User: The target is UDP-N-acetylglucosamine 2-epimerase from a hydrothermal vent metagenome, possibly just one domain: MLGPVRQEVLSGYSNKSKFDKLNTKLKYFEDTQIVDDDYVQAATFSNTCRSKGVQGSHIDFLICAVAFRLKSEIFTTDNDFSYYEKHIPIQLFKM

The starting nanobody is: QVQLVESGGGLVQAGGSLRLSCAASGSVTNIVNMGWYRQAPGKQRELVATIWDDGTTRYADSVKGRFTISRDNAKNTVYLQMNSLKPEDTAVYYCRHYLYEYGEYDSYWGQGTQVTVSS

The two are predicted to dock like this:
């Protein structure tokens, strides 16, 4: 559970819409432990995407890293993940 | 450089079976996972099945119990056994490999093979 990290990240936002979007992303982690290797993997994903002209947030790549480790699909309506998927081995659930 | 070639598509009656193959040539080391995707007319390409380097498999809900992904490492080939085919399985099927080299990931696509399931 990442409650303290979630609170610290959310407290930096003043725009309600952006706050709600970030809070939705952080809920992905409520029942999932993050391990140290996930942070390293997220950096590798970020570097891969950046080298190919695709920018993303740190939280996005952490979501990618955890999903990669668990071999699970990422369930999202955020189109940014479709750009990551072109270059890094994540799997997106399409609704 | 990796080149992927799909084969095994065709026309089949509903309830029938097909086995797709995807042969990889070139430098086929450091494969992270291999997968099958499909694209039906007017729809976005969707993931069908994945097999990782440790043998773990995952399937889309729409094909679970009917499709089986497998691989033959000696032949650098991944397979999709498709049983109990339905008209909604009609699509172009693509294989895709993700590789890891020099601190970065890359992926490669095949050219696709048509599967048509008639009622």
């Amino acid at each position: 559970m990442l409650g303290p990290v979630r609170q610290e990240v959310l407290s930096g936002y003043s725009n309600k819409s952006k706050f709600d979007k970030l809070n939705t992303k952080l809920k992905y982690f409520e029942d999932t432990q993050i391990v140290d290797d996930d942070y390293v993997q997220a950096a590798t994903f970020s570097n891969t995407c950046r080298s190919k002209g695709v920018q993303g947030s740190h939280i996005d790549f952490l979501i990618c890293a955890v999903a990669f480790r668990l071999k699970s699909e990422i369930f999202t309506t955020d189109n940014d993940f479709s750009y990551y998927e072109k270059h890094i081995p994540i799997q997106l659930f399409k609704m | 450089q990796v080149q992927l070639v799909e084969s095994g598509g065709g026309l089949v009656q509903a309830g029938g079976s097909l086995r797709l193959s995807c042969a990889a040539s070139g430098s086929v080391t450091n494969i992270v996972n291999m997968g099958w995707y499909r694209q039906a007319p007017g729809k976005q390409r969707e993931l069908v099945a994945t097999i990782w380097d440790d043998g773990t498999t995952r399937y889309a809900d729409s094909v679970k119990g009917r499709f089986t992904i497998s691989r033959d490492n000696a032949k650098n080939t991944v397979y999709l056994q498709m049983n109990s085919l339905k008209p909604e399985d009609t699509a172009v099927y693509y294989c895709r490999h993700y590789l890891y080299e020099y601190g970065e990931y890359d992926s490669y696509w095949g050219q696709g093979t048509q599967v048509t399931v008639s009622s």

Where do they meet?

Advisor: The nanobody's CDR3 lies against helical target residues from Q41 to K52, and against E85 through P89. CDR1 reaches target F68 and P89, while CDR2 meets target K71 and Q91. Numbering is sequential along each chain, and substitutions are always in the nanobody. All structures and binding effects here are computed predictions, not measurements.

User: What happens with Y98I and Y105H in CDR3?

Advisor: Y98 hydrogen-bonds to target E85 and I88 and packs against I88 and P89. Y105 hydrogen-bonds to target Q41 and T48 and rests on T44, F45, I88 and P89. The mutant is inferior by the score. The pose shifts and both positions lose their hydrogen bonds, suggesting that these smaller side chains anchor the loop less well.

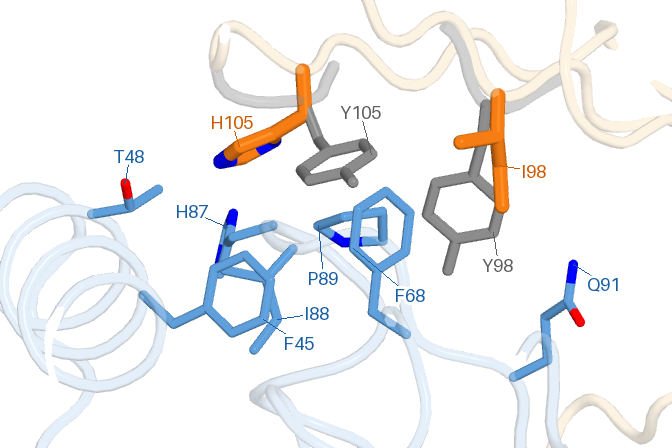
Y98I and Y105H near target F45, I88 and P89, with old side chains gray, new ones orange and target residues blue. These views use one predicted model apiece and draw its polar contacts as dashes; the discussion ignores those that don't recur across predictions.

User: And W52H, Y105N and S107T?

Advisor: W52, in CDR2, packs against target K71 and Q91, S107 hydrogen-bonds to the K86 backbone, and Y105 spans the helix and P89. The combination is expected to reduce affinity greatly. No reliable pose emerges, perhaps because two large aromatics shrink at once.

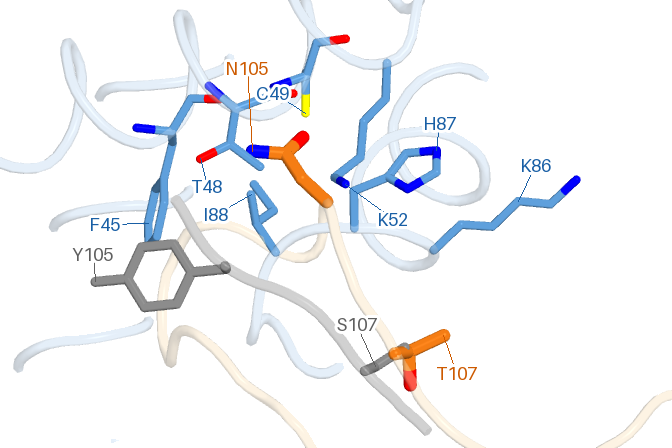
Y105N and S107T overlaid on the earlier pose, near target F45, T48 and K86.

User: What about T29S?

Advisor: T29, in CDR1, has no lasting target contact. Predicted affinity is essentially unchanged, and serine finds no partner either. The starting design remains the template, the best so far on which each mutant is built.

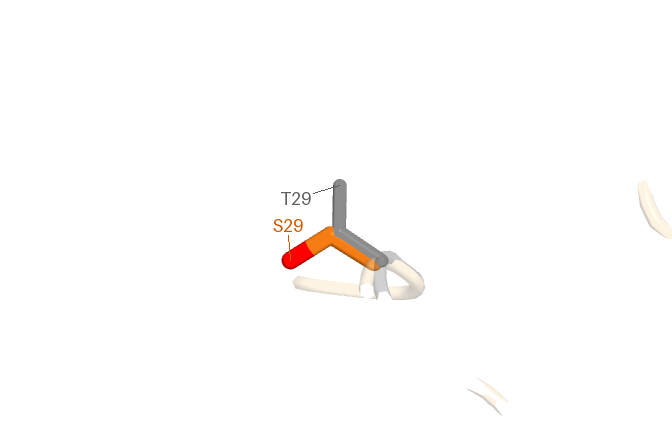
T29S, with no target residue close enough to draw.

User: S107Y?

Advisor: This replaces the serine bonded to target K86's backbone. The mutant is far inferior by the score and has no dependable pose. A bulky ring may not fit there.

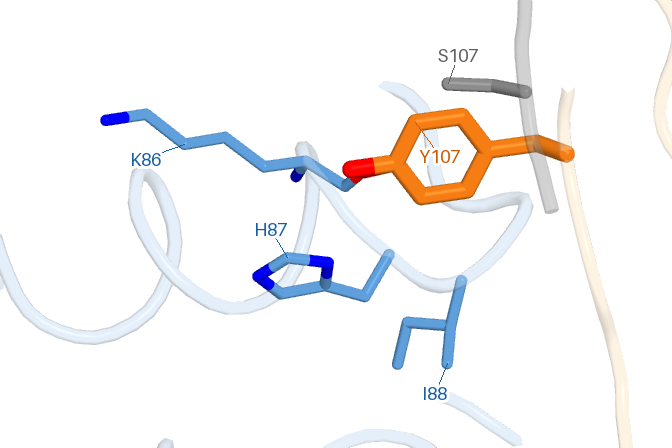
S107Y beside target K86, H87 and I88.

User: How does D106L fare?

Advisor: D106, in CDR3, forms a salt bridge with target K52. The substitution is expected to reduce affinity. Leucine makes no lasting contact, and the neighboring Y105 and S107 lose target I88 and K86, respectively. The charge pair probably helps position the loop.

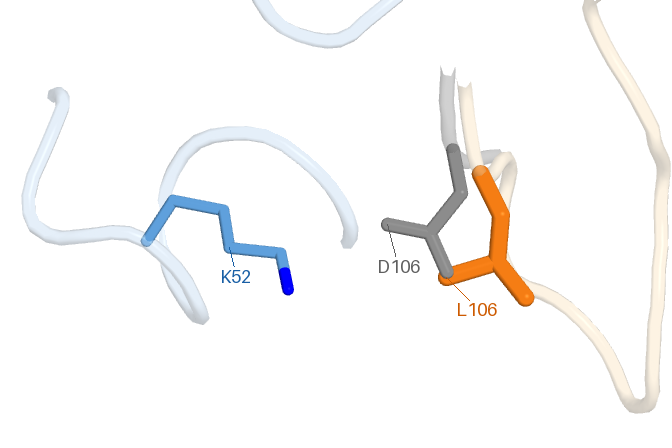
D106L beside target K52.

User: And T56R in CDR2?

Advisor: T56 packs against target K71. By the score, the mutant is inferior. Arginine still touches K71, and binder R58 gains a salt bridge to target E73, but D54 and R58 lose their bonds to K71. Extra positive charge may disturb the arrangement around that lysine.

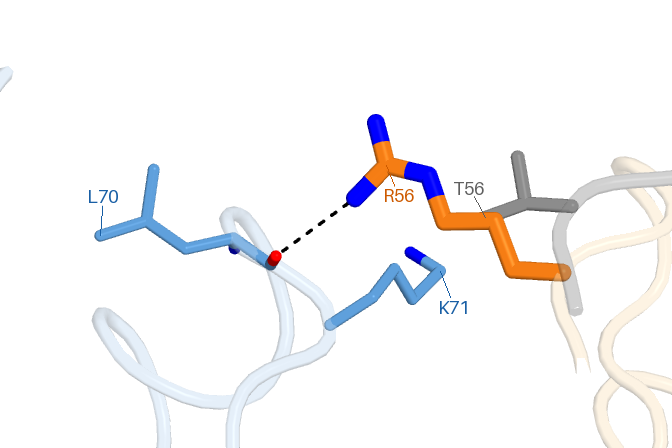
T56R beside target L70 and K71.

User: What of W52V, Y98F and Y105W?

Advisor: W52 covers target K71 and Q91, while both tyrosines combine hydrogen bonds with packing on I88 and P89. This set is expected to reduce affinity sharply. Without a trustworthy pose, no single substitution can be blamed.

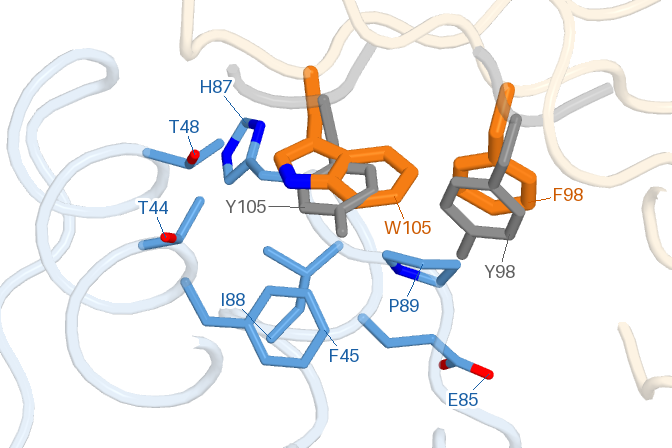
Y98F and Y105W near target F45, I88 and P89.

User: V32I, W52V and E104Y?

Advisor: V32, in CDR1, touches target F68 and P89, W52 meets K71 and Q91, and E104, in CDR3, hydrogen-bonds to S51. The mutant is far inferior by the score. Its placement is uncertain, and losing the tryptophan's broad surface is one possible cause.

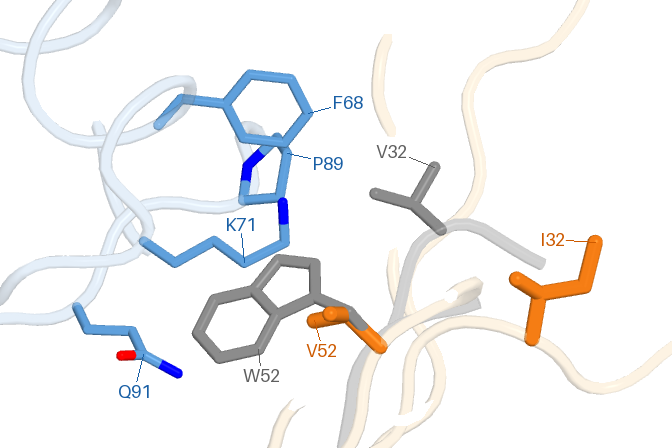
V32I and W52V overlaid on the earlier pose, near target F68, K71, P89 and Q91.

User: N33I, Y98L and Y105F?

Advisor: N33, in CDR1, grazes target P89, which both tyrosines pack against. A large reduction in affinity is expected. No credible pose forms; removing both hydroxyls and one ring may loosen CDR3.

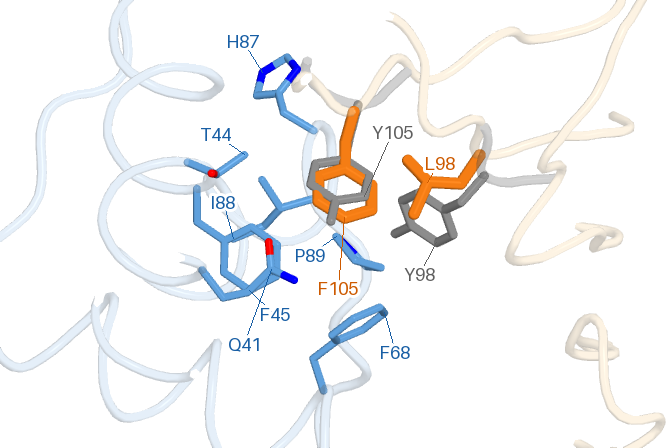
Y98L and Y105F near target Q41, F45 and P89.

User: What does E104L do?

Advisor: It replaces the glutamate bonded to target S51, and is expected to enhance affinity. Leucine packs against target N47 and T48, while Y105 trades packing on I88 for Q41. Nonpolar contact with this helix seems worth more than the hydrogen bond. This mutant becomes the template.

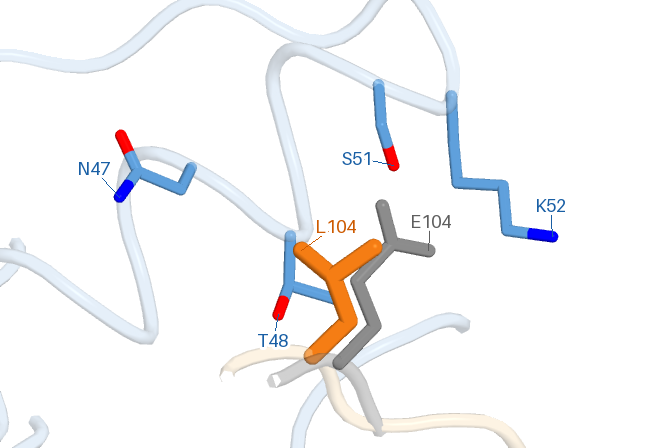
E104L beside target N47, T48, S51 and K52.

User: Next, R96W, L104I and Y105N?

Advisor: R96, in CDR3, forms a salt bridge with target E85 and bonds to the E85 and K86 backbone. L104 and Y105 lie along the helix from Q41 to T48. The mutant is far inferior by the score. It has no reliable pose, plausibly because both ends of CDR3 are disturbed.

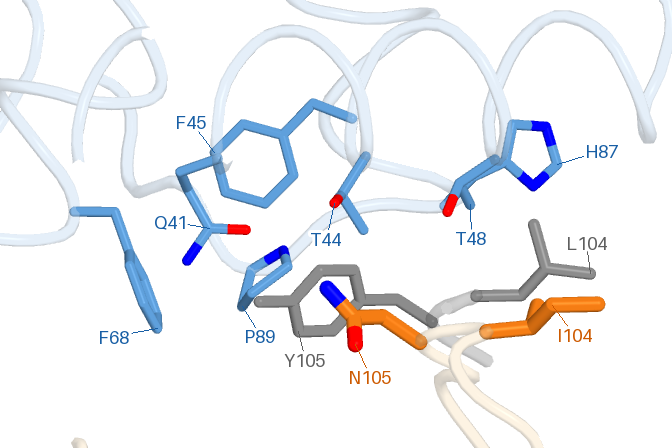
L104I and Y105N overlaid on the earlier pose, near target Q41, F45 and T48.

User: And L104R?

Advisor: L104 rests on target N47 and T48. Arginine is expected to reduce affinity. It keeps T48 and bonds to S51 but gives up N47. As with glutamate, reaching S51 apparently does not match leucine's packing.

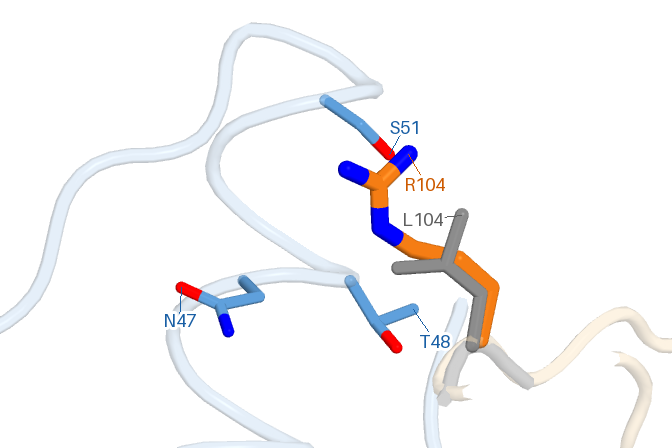
L104R beside target N47, T48 and S51.

User: T56E, L104S and Y105H?

Advisor: T56 touches target K71, and the other two cover the helix around T48. By the score, this mutant is far inferior. The pose is unresolved, though smaller side chains would probably cover less of the helix.

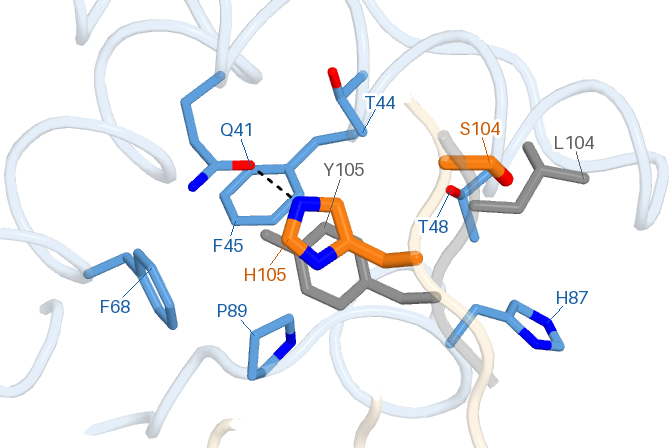
L104S and Y105H near target T44, F45 and T48.

User: E101T?

Advisor: E101 sits in CDR3 without a stable target partner. Predicted affinity is about the same, and threonine also stays out of the interface. The template is unchanged.

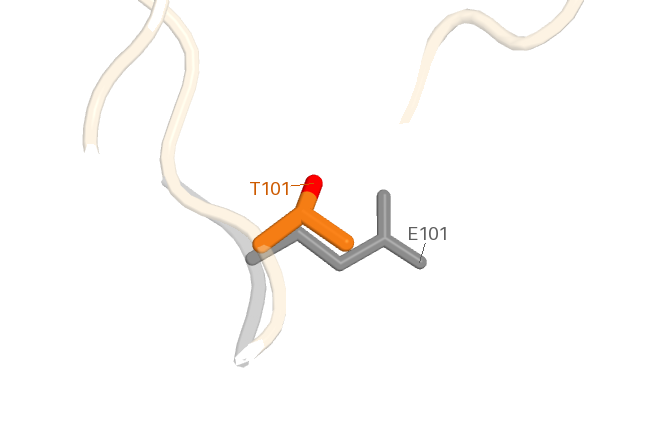
E101T, with no target residue within drawing range.

User: How about R96I, Y98N and S107R?

Advisor: R96 bonds to target E85 and K86, Y98 bonds to the E85 and I88 backbone and covers I88 and P89, and S107 now only brushes K86. The trio is expected to reduce affinity substantially. I96 loses contact and N98 keeps only P89. R107's new bond to the target E85 backbone apparently cannot compensate.

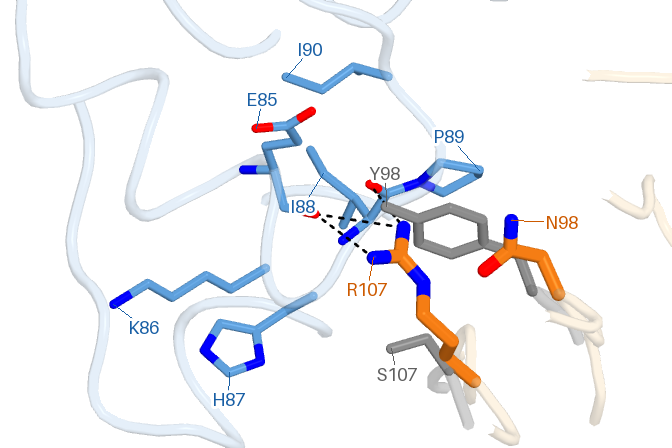
Y98N and S107R near target E85, K86, I88 and P89.

User: Y98F, Y100L and D106E?

Advisor: Y98 holds the target's E85 to P89 stretch, Y100 packs on T44, and D106 pairs with K52. The mutant is superior by the score and becomes the template. F98 packs against target H87, I88 and P89, E106 keeps the salt bridge, and L100 scarcely reaches T44. Binder R96 loses its bonds to E85. Broader ring packing may outweigh the lost polar contacts, but the three substitutions cannot be separated.

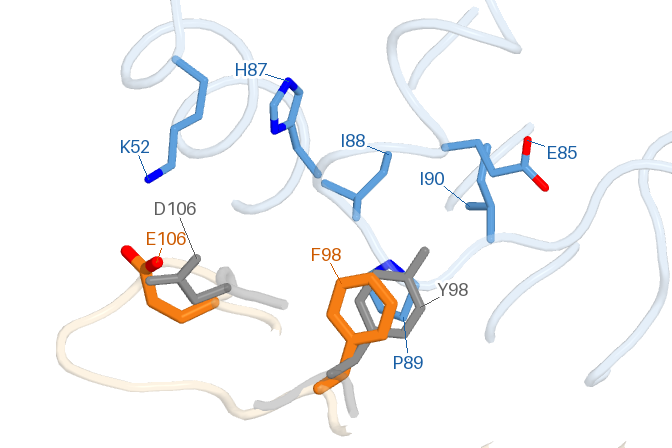
Y98F and D106E near target K52, H87, I88 and P89.

User: V28T and N33T in CDR1?

Advisor: V28 has no persistent contact, and N33 skims target P89. The pair is expected to enhance affinity, and both carry forward. T28 stays clear of the target and T33 only grazes F68 and P89, so the contacts do not explain the gain.

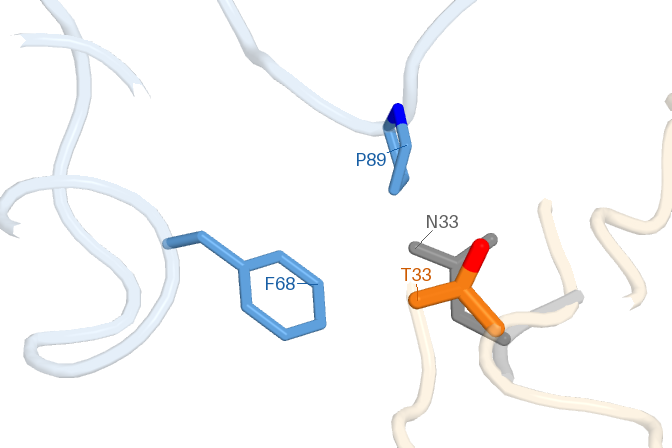
N33T beside target F68 and P89.

User: And T28V, T33P and F98Y?

Advisor: T28 has no steady partner, T33 brushes target F68 and P89, and F98 covers H87, I88 and P89. The mutant is far inferior by the score. P33 packs on P89, Y98 bonds to the I88 backbone but loses H87, and binder W52 loses target F68. Proline may distort CDR1, though the two reversions could also contribute.

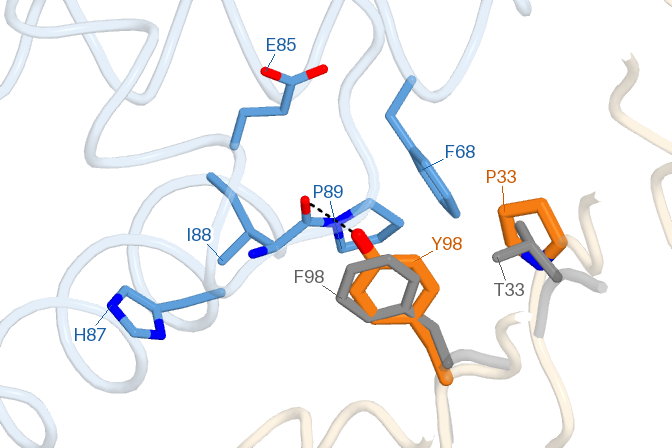
T33P and F98Y near target F68, H87, I88 and P89.

User: Which design is best overall?

Advisor: The template carrying V28T, N33T, Y98F, Y100L, E104L and D106E is far superior to the start by the score, with a confidently predicted interface: QVQLVESGGGLVQAGGSLRLSCAASGSTTNIVTMGWYRQAPGKQRELVATIWDDGTTRYADSVKGRFTISRDNAKNTVYLQMNSLKPEDTAVYYCRHFLLEYGLYESYWGQGTQVTVSS

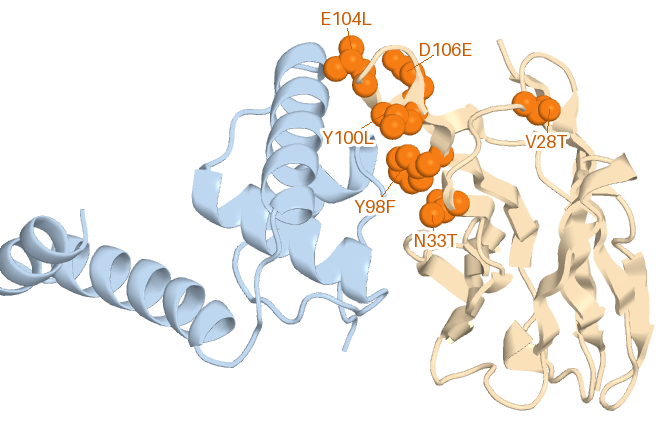
The final complex, with the target pale blue, the binder pale orange and changed side chains as orange spheres.

User: What does this target want from a binder?

Advisor: In CDR3, the predictions favor leucine at 104 against target N47 and T48, an acidic residue at 106 facing K52, and an aromatic at 98 over I88 and P89, with phenylalanine in the best design. They also favor keeping Y105 against target Q41, T44, F45 and P89, and R96 at the K86 backbone. In CDR2, W52 supplies a broad surface for target F68, K71 and Q91, while D54, T56 and R58 surround K71 and T50 bonds to Q91.

Every mutant replacing W52, R96 or Y105 scores lower, although always with other substitutions present. The single substitutions argue more directly against arginine at 56, charged side chains at 104, losing the acid at 106, and a bulky ring at 107.